The target was the ATP synthase epsilon chain from Elusimicrobiota.

Target sequence: MSKKLTLNLITPEKQLISNREADMVVLPALLGEMGILPGHIKTIVQLGMGSLRYKNDGKEEEFAVLGGFAEVLHNVVNVFAEGADLADEIDEEVEKQKIKAVKESLSRKDADIDFELAEIEIKQAIARMKVKKRHM

Starting nanobody, numbered sequentially rather than by an antibody scheme: DVQLQASGGGSVQAGGSLRLSCVASQNTSNFYYMGWYRQVPGSQRERVALIIGGSTKYAGSVEGRFTISRDNAKNSIYLQMNNLKPEDSAVYYCRALAEDEYWGQGTQVTVSS

All structures and binding effects described here were computed, and none was measured.

Round 1 introduced p.Tyr33Phe in the binder's CDR1 and p.Glu99Asp in CDR3. Their predicted effect on binding was positive. Phe33 still lay against target Glu119, although it lacked the hydroxyl with which tyrosine had hydrogen-bonded to it. Asp99, like the glutamate, only grazed target Ile126 and Lys130. Elsewhere, binder Leu50 met target Phe115 as binder Ser55 left it, and binder Glu101 formed a salt bridge with target Lys123. These gains may have outweighed the lost hydrogen bond, but neither mutation could be credited alone. The double mutant became the reference.

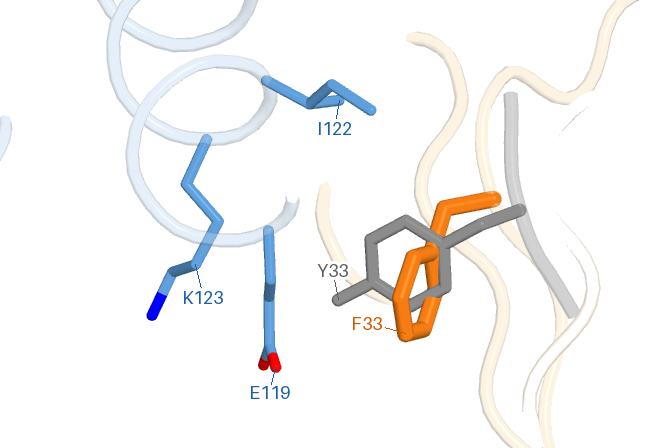
The p.Tyr33Phe site with target Glu119, Ile122 and Lys123, showing the old side chain in gray, the new one in orange and target residues in blue. Here and below, any dashes link polar atoms that lie close in one sampled model; the text follows the consensus of the predictions, so the two can differ.

In round 2, p.Phe31Gln in CDR1 and p.Thr56Phe in CDR2 were modeled, and the complex was destabilized. Before and after, binder position 31 merely brushed target Lys103, and position 56 brushed target Phe115. The contacts did not explain the decline, and the reference was kept.

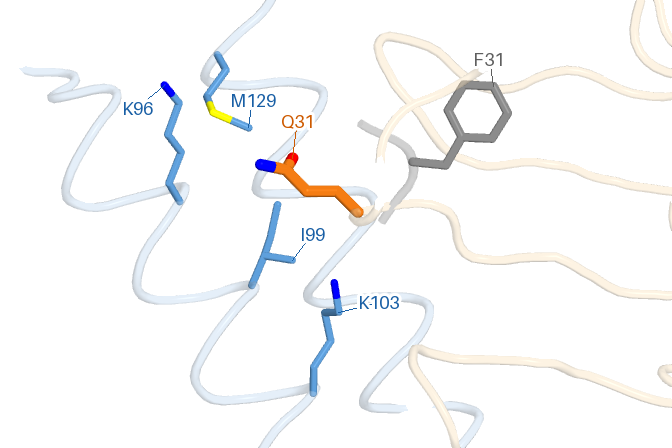
The p.Phe31Gln site with target Lys96, Ile99, Lys103 and Met129.

Round 3 combined p.Met34Ala in CDR1 with p.Leu97Phe in CDR3. The variant's estimated affinity was higher than that of the reference. Position 34 had no stable target contact in either form. Leu97 had rested on target Ile122 and Lys123, and the larger phenylalanine also reached Ile126. Binder Phe33 gained contact with target Lys123, Ser55 returned to target Phe115, and a backbone hydrogen bond from Asp99 replaced the Asp100 salt bridge to target Lys130. Broader coverage of the helix's nonpolar surface was a plausible cause, though an indirect contribution from Ala34 could not be excluded. Both mutations were carried forward.

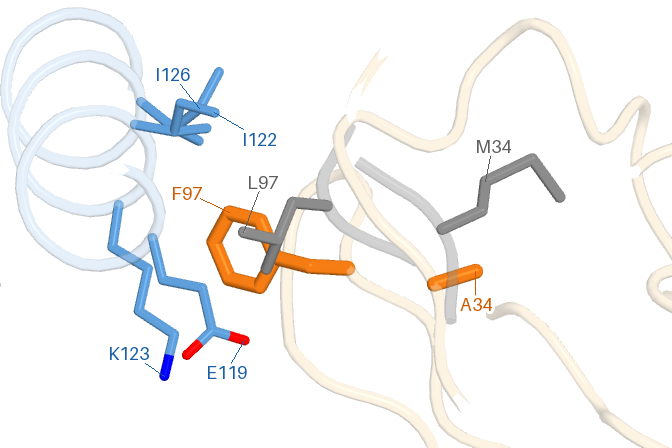
The p.Leu97Phe and p.Met34Ala sites with target Glu119, Ile122, Lys123 and Ile126.

Round 4 tested p.Phe33Leu with p.Ser55Lys in CDR2, and the predicted effect was negative. Leu33 held target Glu119 and Ile122 but no longer reached Lys123. Lys55 added target Ser107 to the serine's contacts with Leu106 and Phe115. Binder Tyr32 and Phe97 both lost target Ile122, and the Asp99 hydrogen bond disappeared. New contacts, including binder Ile52 with target Ile122, apparently did not compensate. The pair was discarded.

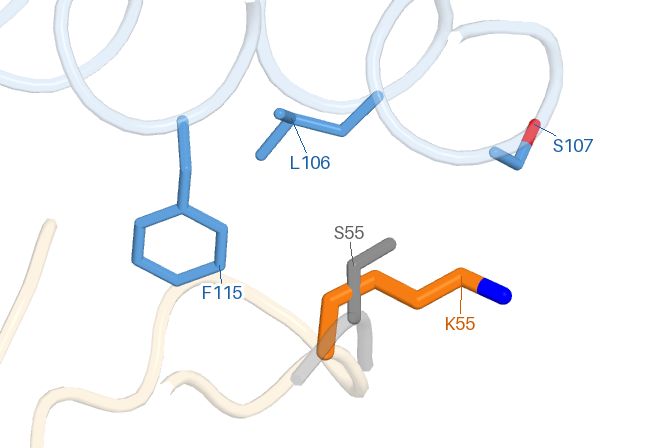
The p.Ser55Lys site with target Leu106, Ser107 and Phe115.

When p.Tyr32Ile in CDR1 and p.Gly53Gln in CDR2 were modeled in round 5, the complex was strongly destabilized. Tyr32 had spanned target Ile99, Ile122 and Ile126, whereas isoleucine missed Ile99. Gln53 reached target Lys103, where glycine had made no lasting contact, but binder Ser55 lost target Leu106. Replacing a flexible glycine may have disturbed the loop, although the two mutations' effects could not be separated. Neither was kept.

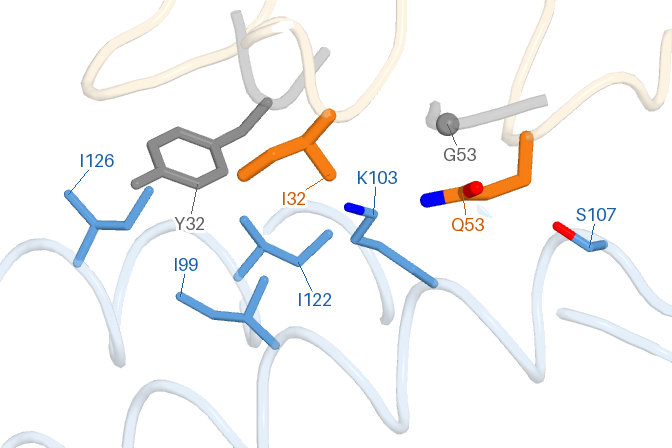
The p.Tyr32Ile and p.Gly53Gln sites with target Ile99, Lys103, Ser107, Ile122 and Ile126.

Round 6 placed p.Phe97Pro and p.Glu101Ser in CDR3. Estimated affinity fell far below that of the reference, which was retained. The variant could not be positioned reliably on the target, so its contacts were unknown. It lacked both the ring that had covered target Ile122, Lys123 and Ile126 and the carboxylate that had paired with Lys123. Proline may also have constrained the loop unfavorably.

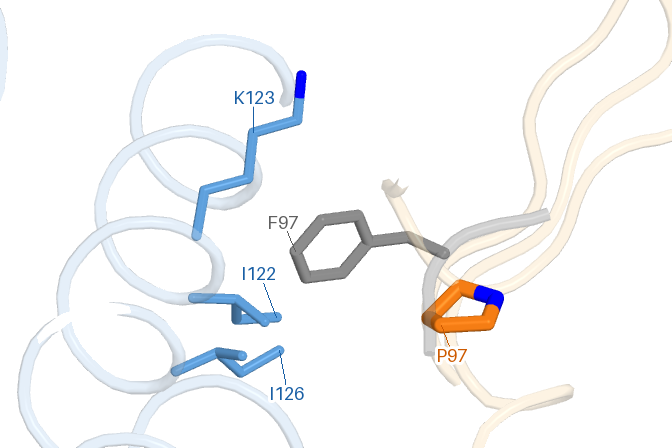
The p.Phe97Pro site with target Ile122, Lys123 and Ile126.

Round 7 paired p.Ser55Ala with p.Phe97Ile, with a negative predicted effect on binding. Ala55 preserved the serine's contacts with target Leu106 and Phe115, but Ile97 kept only target Lys123, leaving Ile122 and Ile126. The binder also lost the Arg47 salt bridge to target Glu119, the Phe33 contact with Lys123 and the Asp99 hydrogen bond, while Asp100 again paired with target Lys130. The smaller, branched side chain seemed a poor substitute for the ring, and the reference stood.

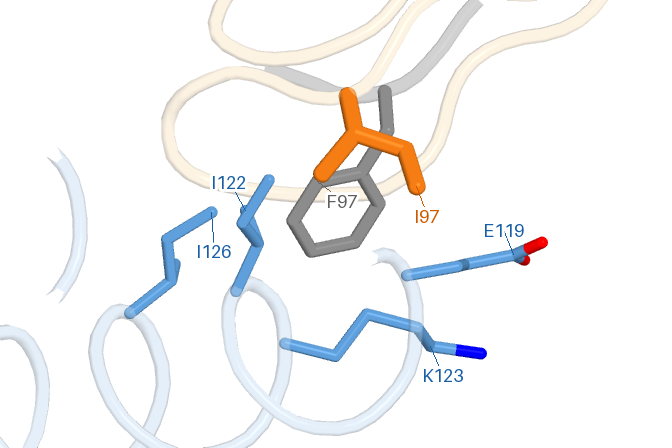
The p.Phe97Ile site with target Glu119, Ile122, Lys123 and Ile126.

In round 8, p.Ser55Ala was modeled with p.Phe97Leu, and the complex was destabilized. Ala55 again kept its neighbors, while Leu97 touched target Lys123 and Ile126 but not Ile122. Binder Phe33 and Glu101 both lost target Lys123, and Asp100 took over from Asp99 at target Lys130. This was consistent with a preference for phenylalanine at 97, but the alanine shared with round 7 could also have been responsible. The variant was set aside.

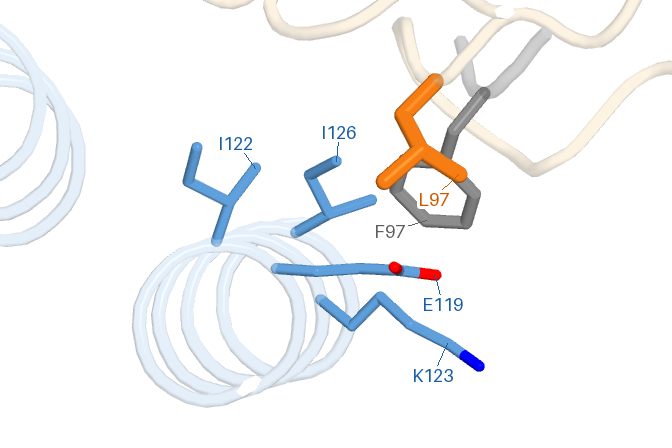
The p.Phe97Leu site with target Glu119, Ile122, Lys123 and Ile126.

Round 9 combined p.Tyr32Ile with p.Ile52Val in CDR2. Estimated affinity was much lower than that of the reference. This time Ile32 kept target Ile99 and Ile122 but missed Ile126. The shorter Val52 retained target Leu106 and lost Phe115, while binder Ser55 lost both. Binder Phe33 also left target Lys123, though the Asp100 salt bridge returned. A looser hold on the hydrophobic Leu106 and Phe115 patch probably contributed, and both mutations were dropped.

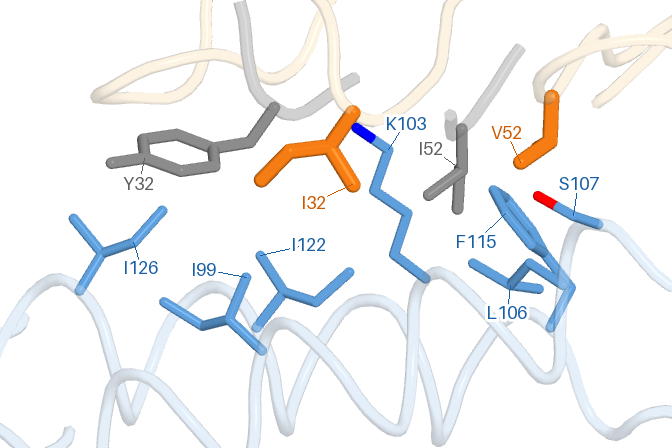
The p.Tyr32Ile and p.Ile52Val sites with target Ile99, Lys103, Leu106, Ser107, Phe115, Ile122 and Ile126.

Round 10 introduced p.Phe33His and, in CDR2, p.Lys57Phe. The predicted effect was strongly negative, and the reference was unchanged. Phe33 had lain against target Glu119, Ile122 and Lys123, and Lys57 against target Phe115, but no dependable binding mode emerged for the variant. A more polar ring at 33 or the loss of a flexible cation at 57 might have been at fault.

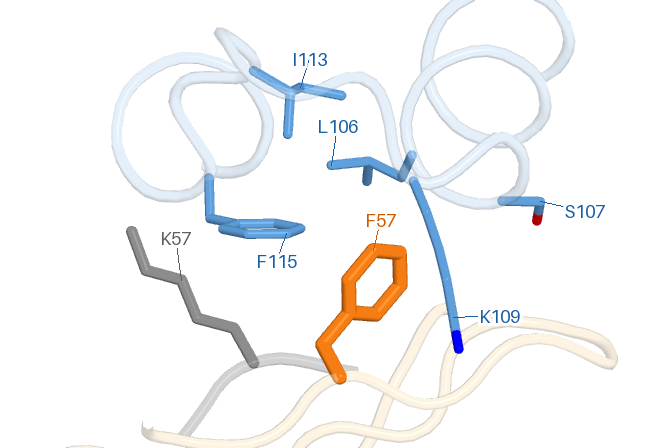
The p.Lys57Phe site with target Leu106, Ser107, Lys109, Ile113 and Phe115.

When p.Tyr32Phe and p.Ser55Gly were modeled in round 11, the complex was destabilized. Phe32 reproduced the tyrosine's contacts with target Ile99, Ile122 and Ile126, whereas Gly55 only skimmed target Leu106 and Phe115. Removing the serine side chain was the more visible loss, although the missing tyrosine hydroxyl may also have mattered. The pair was not retained.

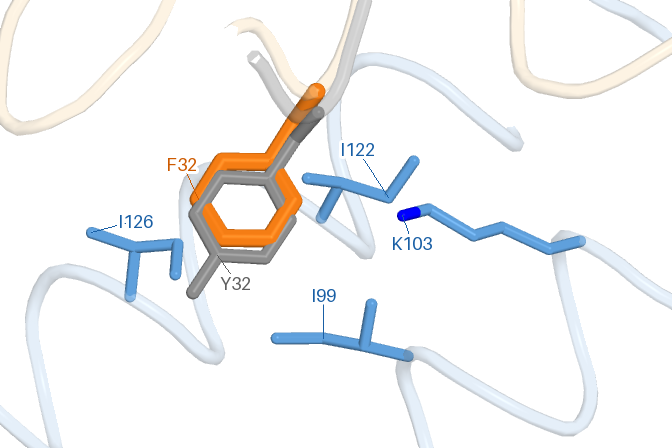
The p.Tyr32Phe site with target Ile99, Lys103, Ile122 and Ile126.

Round 12 joined p.Tyr32Met to p.Glu101Arg. Estimated affinity was far below that of the reference, which remained in place. With no trustworthy placement of the variant, any explanation was tentative. Methionine removed the ring that had covered the target's isoleucines, and arginine put a positive charge where glutamate had paired with target Lys123, potentially turning attraction into repulsion.

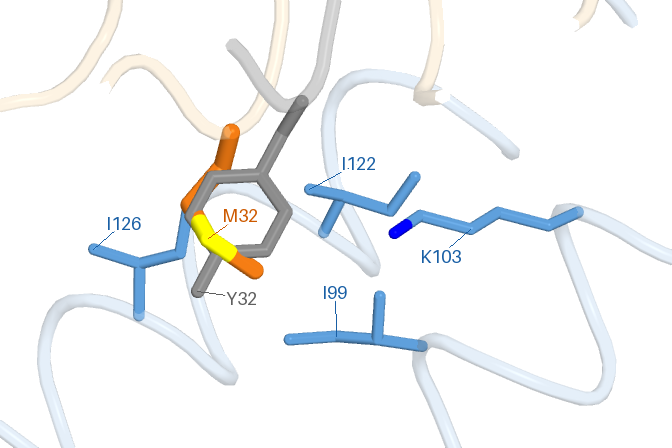
The p.Tyr32Met site with target Ile99, Lys103, Ile122 and Ile126.

Round 13 tested p.Ser29Asp alone in CDR1, and its predicted effect was essentially neutral. Neither serine nor aspartate engaged the target consistently, so the added charge presumably had no partner. The reference kept its serine.

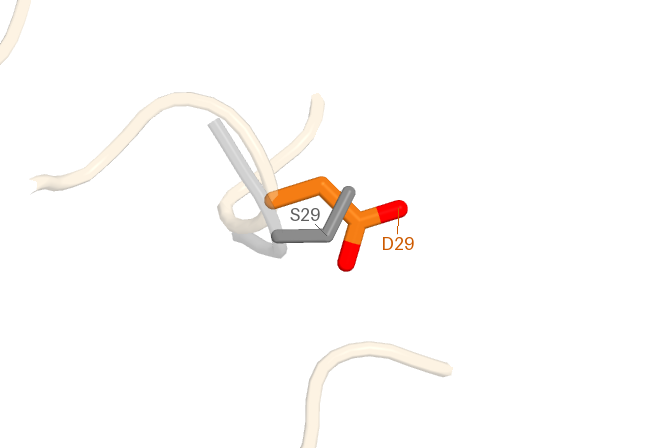
The p.Ser29Asp site, with no target residue near enough to be drawn.

In round 14, p.Tyr32Gln was modeled alone, and the complex was stabilized. Glutamine gave up target Ile99, stayed against Ile122 and Ile126, and formed a hydrogen bond with target Lys103. It appeared to suit this boundary between nonpolar and charged surface because its methylene groups could pack while its amide accepted a hydrogen bond. The isoleucine, phenylalanine and methionine tried earlier offered no comparable polar group. The gain belonged to this mutation alone, and the variant became the reference.

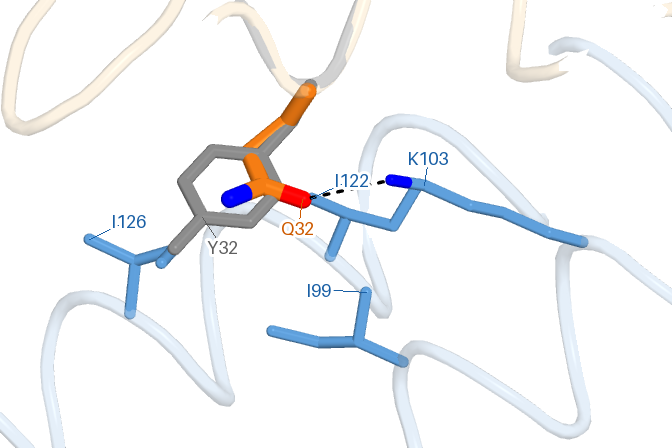
The p.Tyr32Gln site with target Ile99, Lys103, Ile122 and Ile126.

Round 15 combined p.Lys57Leu with p.Phe97Trp. Estimated affinity was much lower than that of the new reference, in which binder Lys57 contacted target Phe115 and formed a salt bridge with Asp112. Leucine still touched both but could not pair with the charge. Trp97 contacted target Lys123 and Ile126, just as phenylalanine now did, so its bulk gained no further partner, and binder Glu101 lost its bridge to Lys123. The lost ion pairs offered a likely explanation, and neither mutation was adopted.

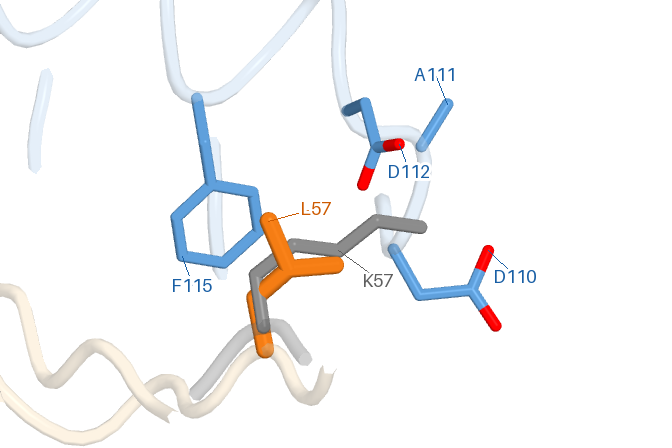
The p.Lys57Leu site with target Asp110, Ala111, Asp112 and Phe115.

Round 16 returned to p.Ser29Asp, now alongside Gln32. Its predicted effect was about neutral, and it was not carried forward. Position 29 still had no stable target contact. Binder Ser55 lost a hydrogen bond to the backbone of target Leu106, suggesting that this bond alone was not decisive.

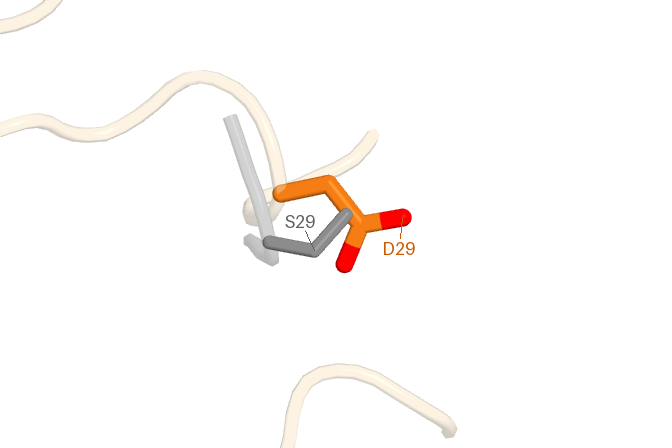
The p.Ser29Asp site in the Gln32 background, with no target residue within drawing distance.

When p.Ser55Ala and p.Phe97Leu were modeled in this background in round 17, the complex was destabilized. Ala55 stayed against target Leu106 and Phe115 but could not make the serine's hydrogen bonds to the backbone of Leu106 and Ser107. Leu97 kept target Lys123 and exchanged Ile126 for Ile122. Binder Gln32 reached target Ile99, and Asp100 again replaced Asp99 at target Lys130. The loss of the hydroxyl, the ring or both may have caused the decline, and the reference was kept.

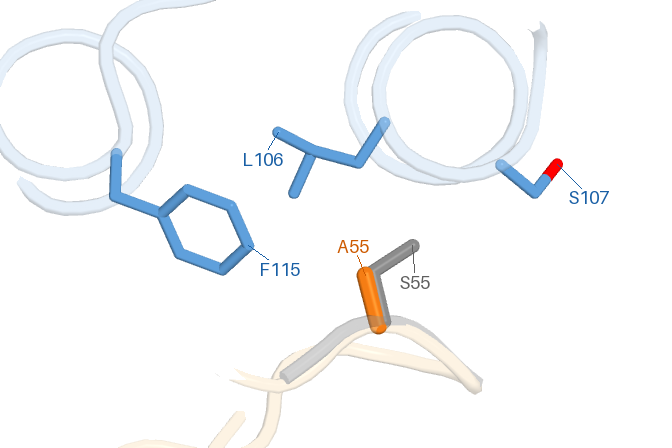
The p.Ser55Ala site with target Leu106, Ser107 and Phe115.

The best design overall was the round 14 variant, carrying p.Tyr32Gln, p.Tyr33Phe, p.Met34Ala, p.Leu97Phe and p.Glu99Asp. Its predicted binding was far better than that of the starting nanobody, and its interface was modeled with moderate confidence.

Final sequence: DVQLQASGGGSVQAGGSLRLSCVASQNTSNFQFAGWYRQVPGSQRERVALIIGGSTKYAGSVEGRFTISRDNAKNSIYLQMNNLKPEDSAVYYCRAFADDEYWGQGTQVTVSS

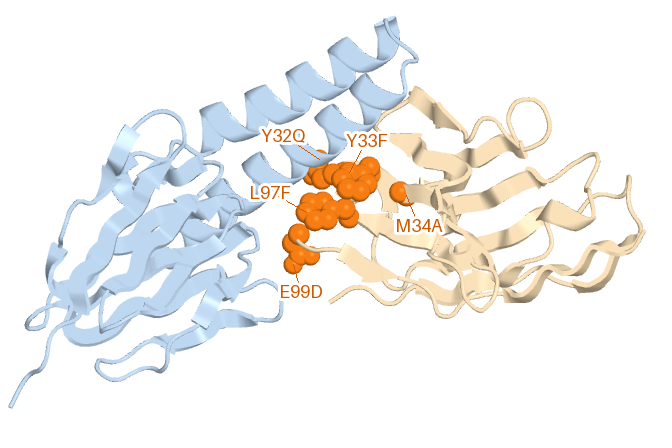
The final complex, with the target in pale blue, the binder in pale orange and side chains differing from the start as orange spheres.

The predictions favored a binder that covered two nonpolar patches on the target's helices and paired with the charges around them. Over target Ile122, Ile126 and the neighboring Glu119 and Lys123, they favored phenylalanine at binder positions 33 and 97, with glutamine at 32 both packing and bonding to target Lys103. Over target Leu106 and Phe115, they favored the aliphatic Leu50 and Ile52 and a small hydroxyl-bearing Ser55. Binder Lys57 complemented target Asp112, Arg47 and Arg95 complemented Glu119, and Glu101 complemented Lys123, while Asp99 made a backbone hydrogen bond to target Lys130.

The predictions argued against purely nonpolar residues at binder position 32, replacing the phenylalanines at 33 and 97, shortening Ile52, replacing Ser55, and removing or reversing the charges at 57 and 101. Aspartate at 29 offered nothing. Only the preference for Gln32 and the indifference at 29 rested on single mutations, and the others, drawn from paired changes or from contacts alone, were less certain.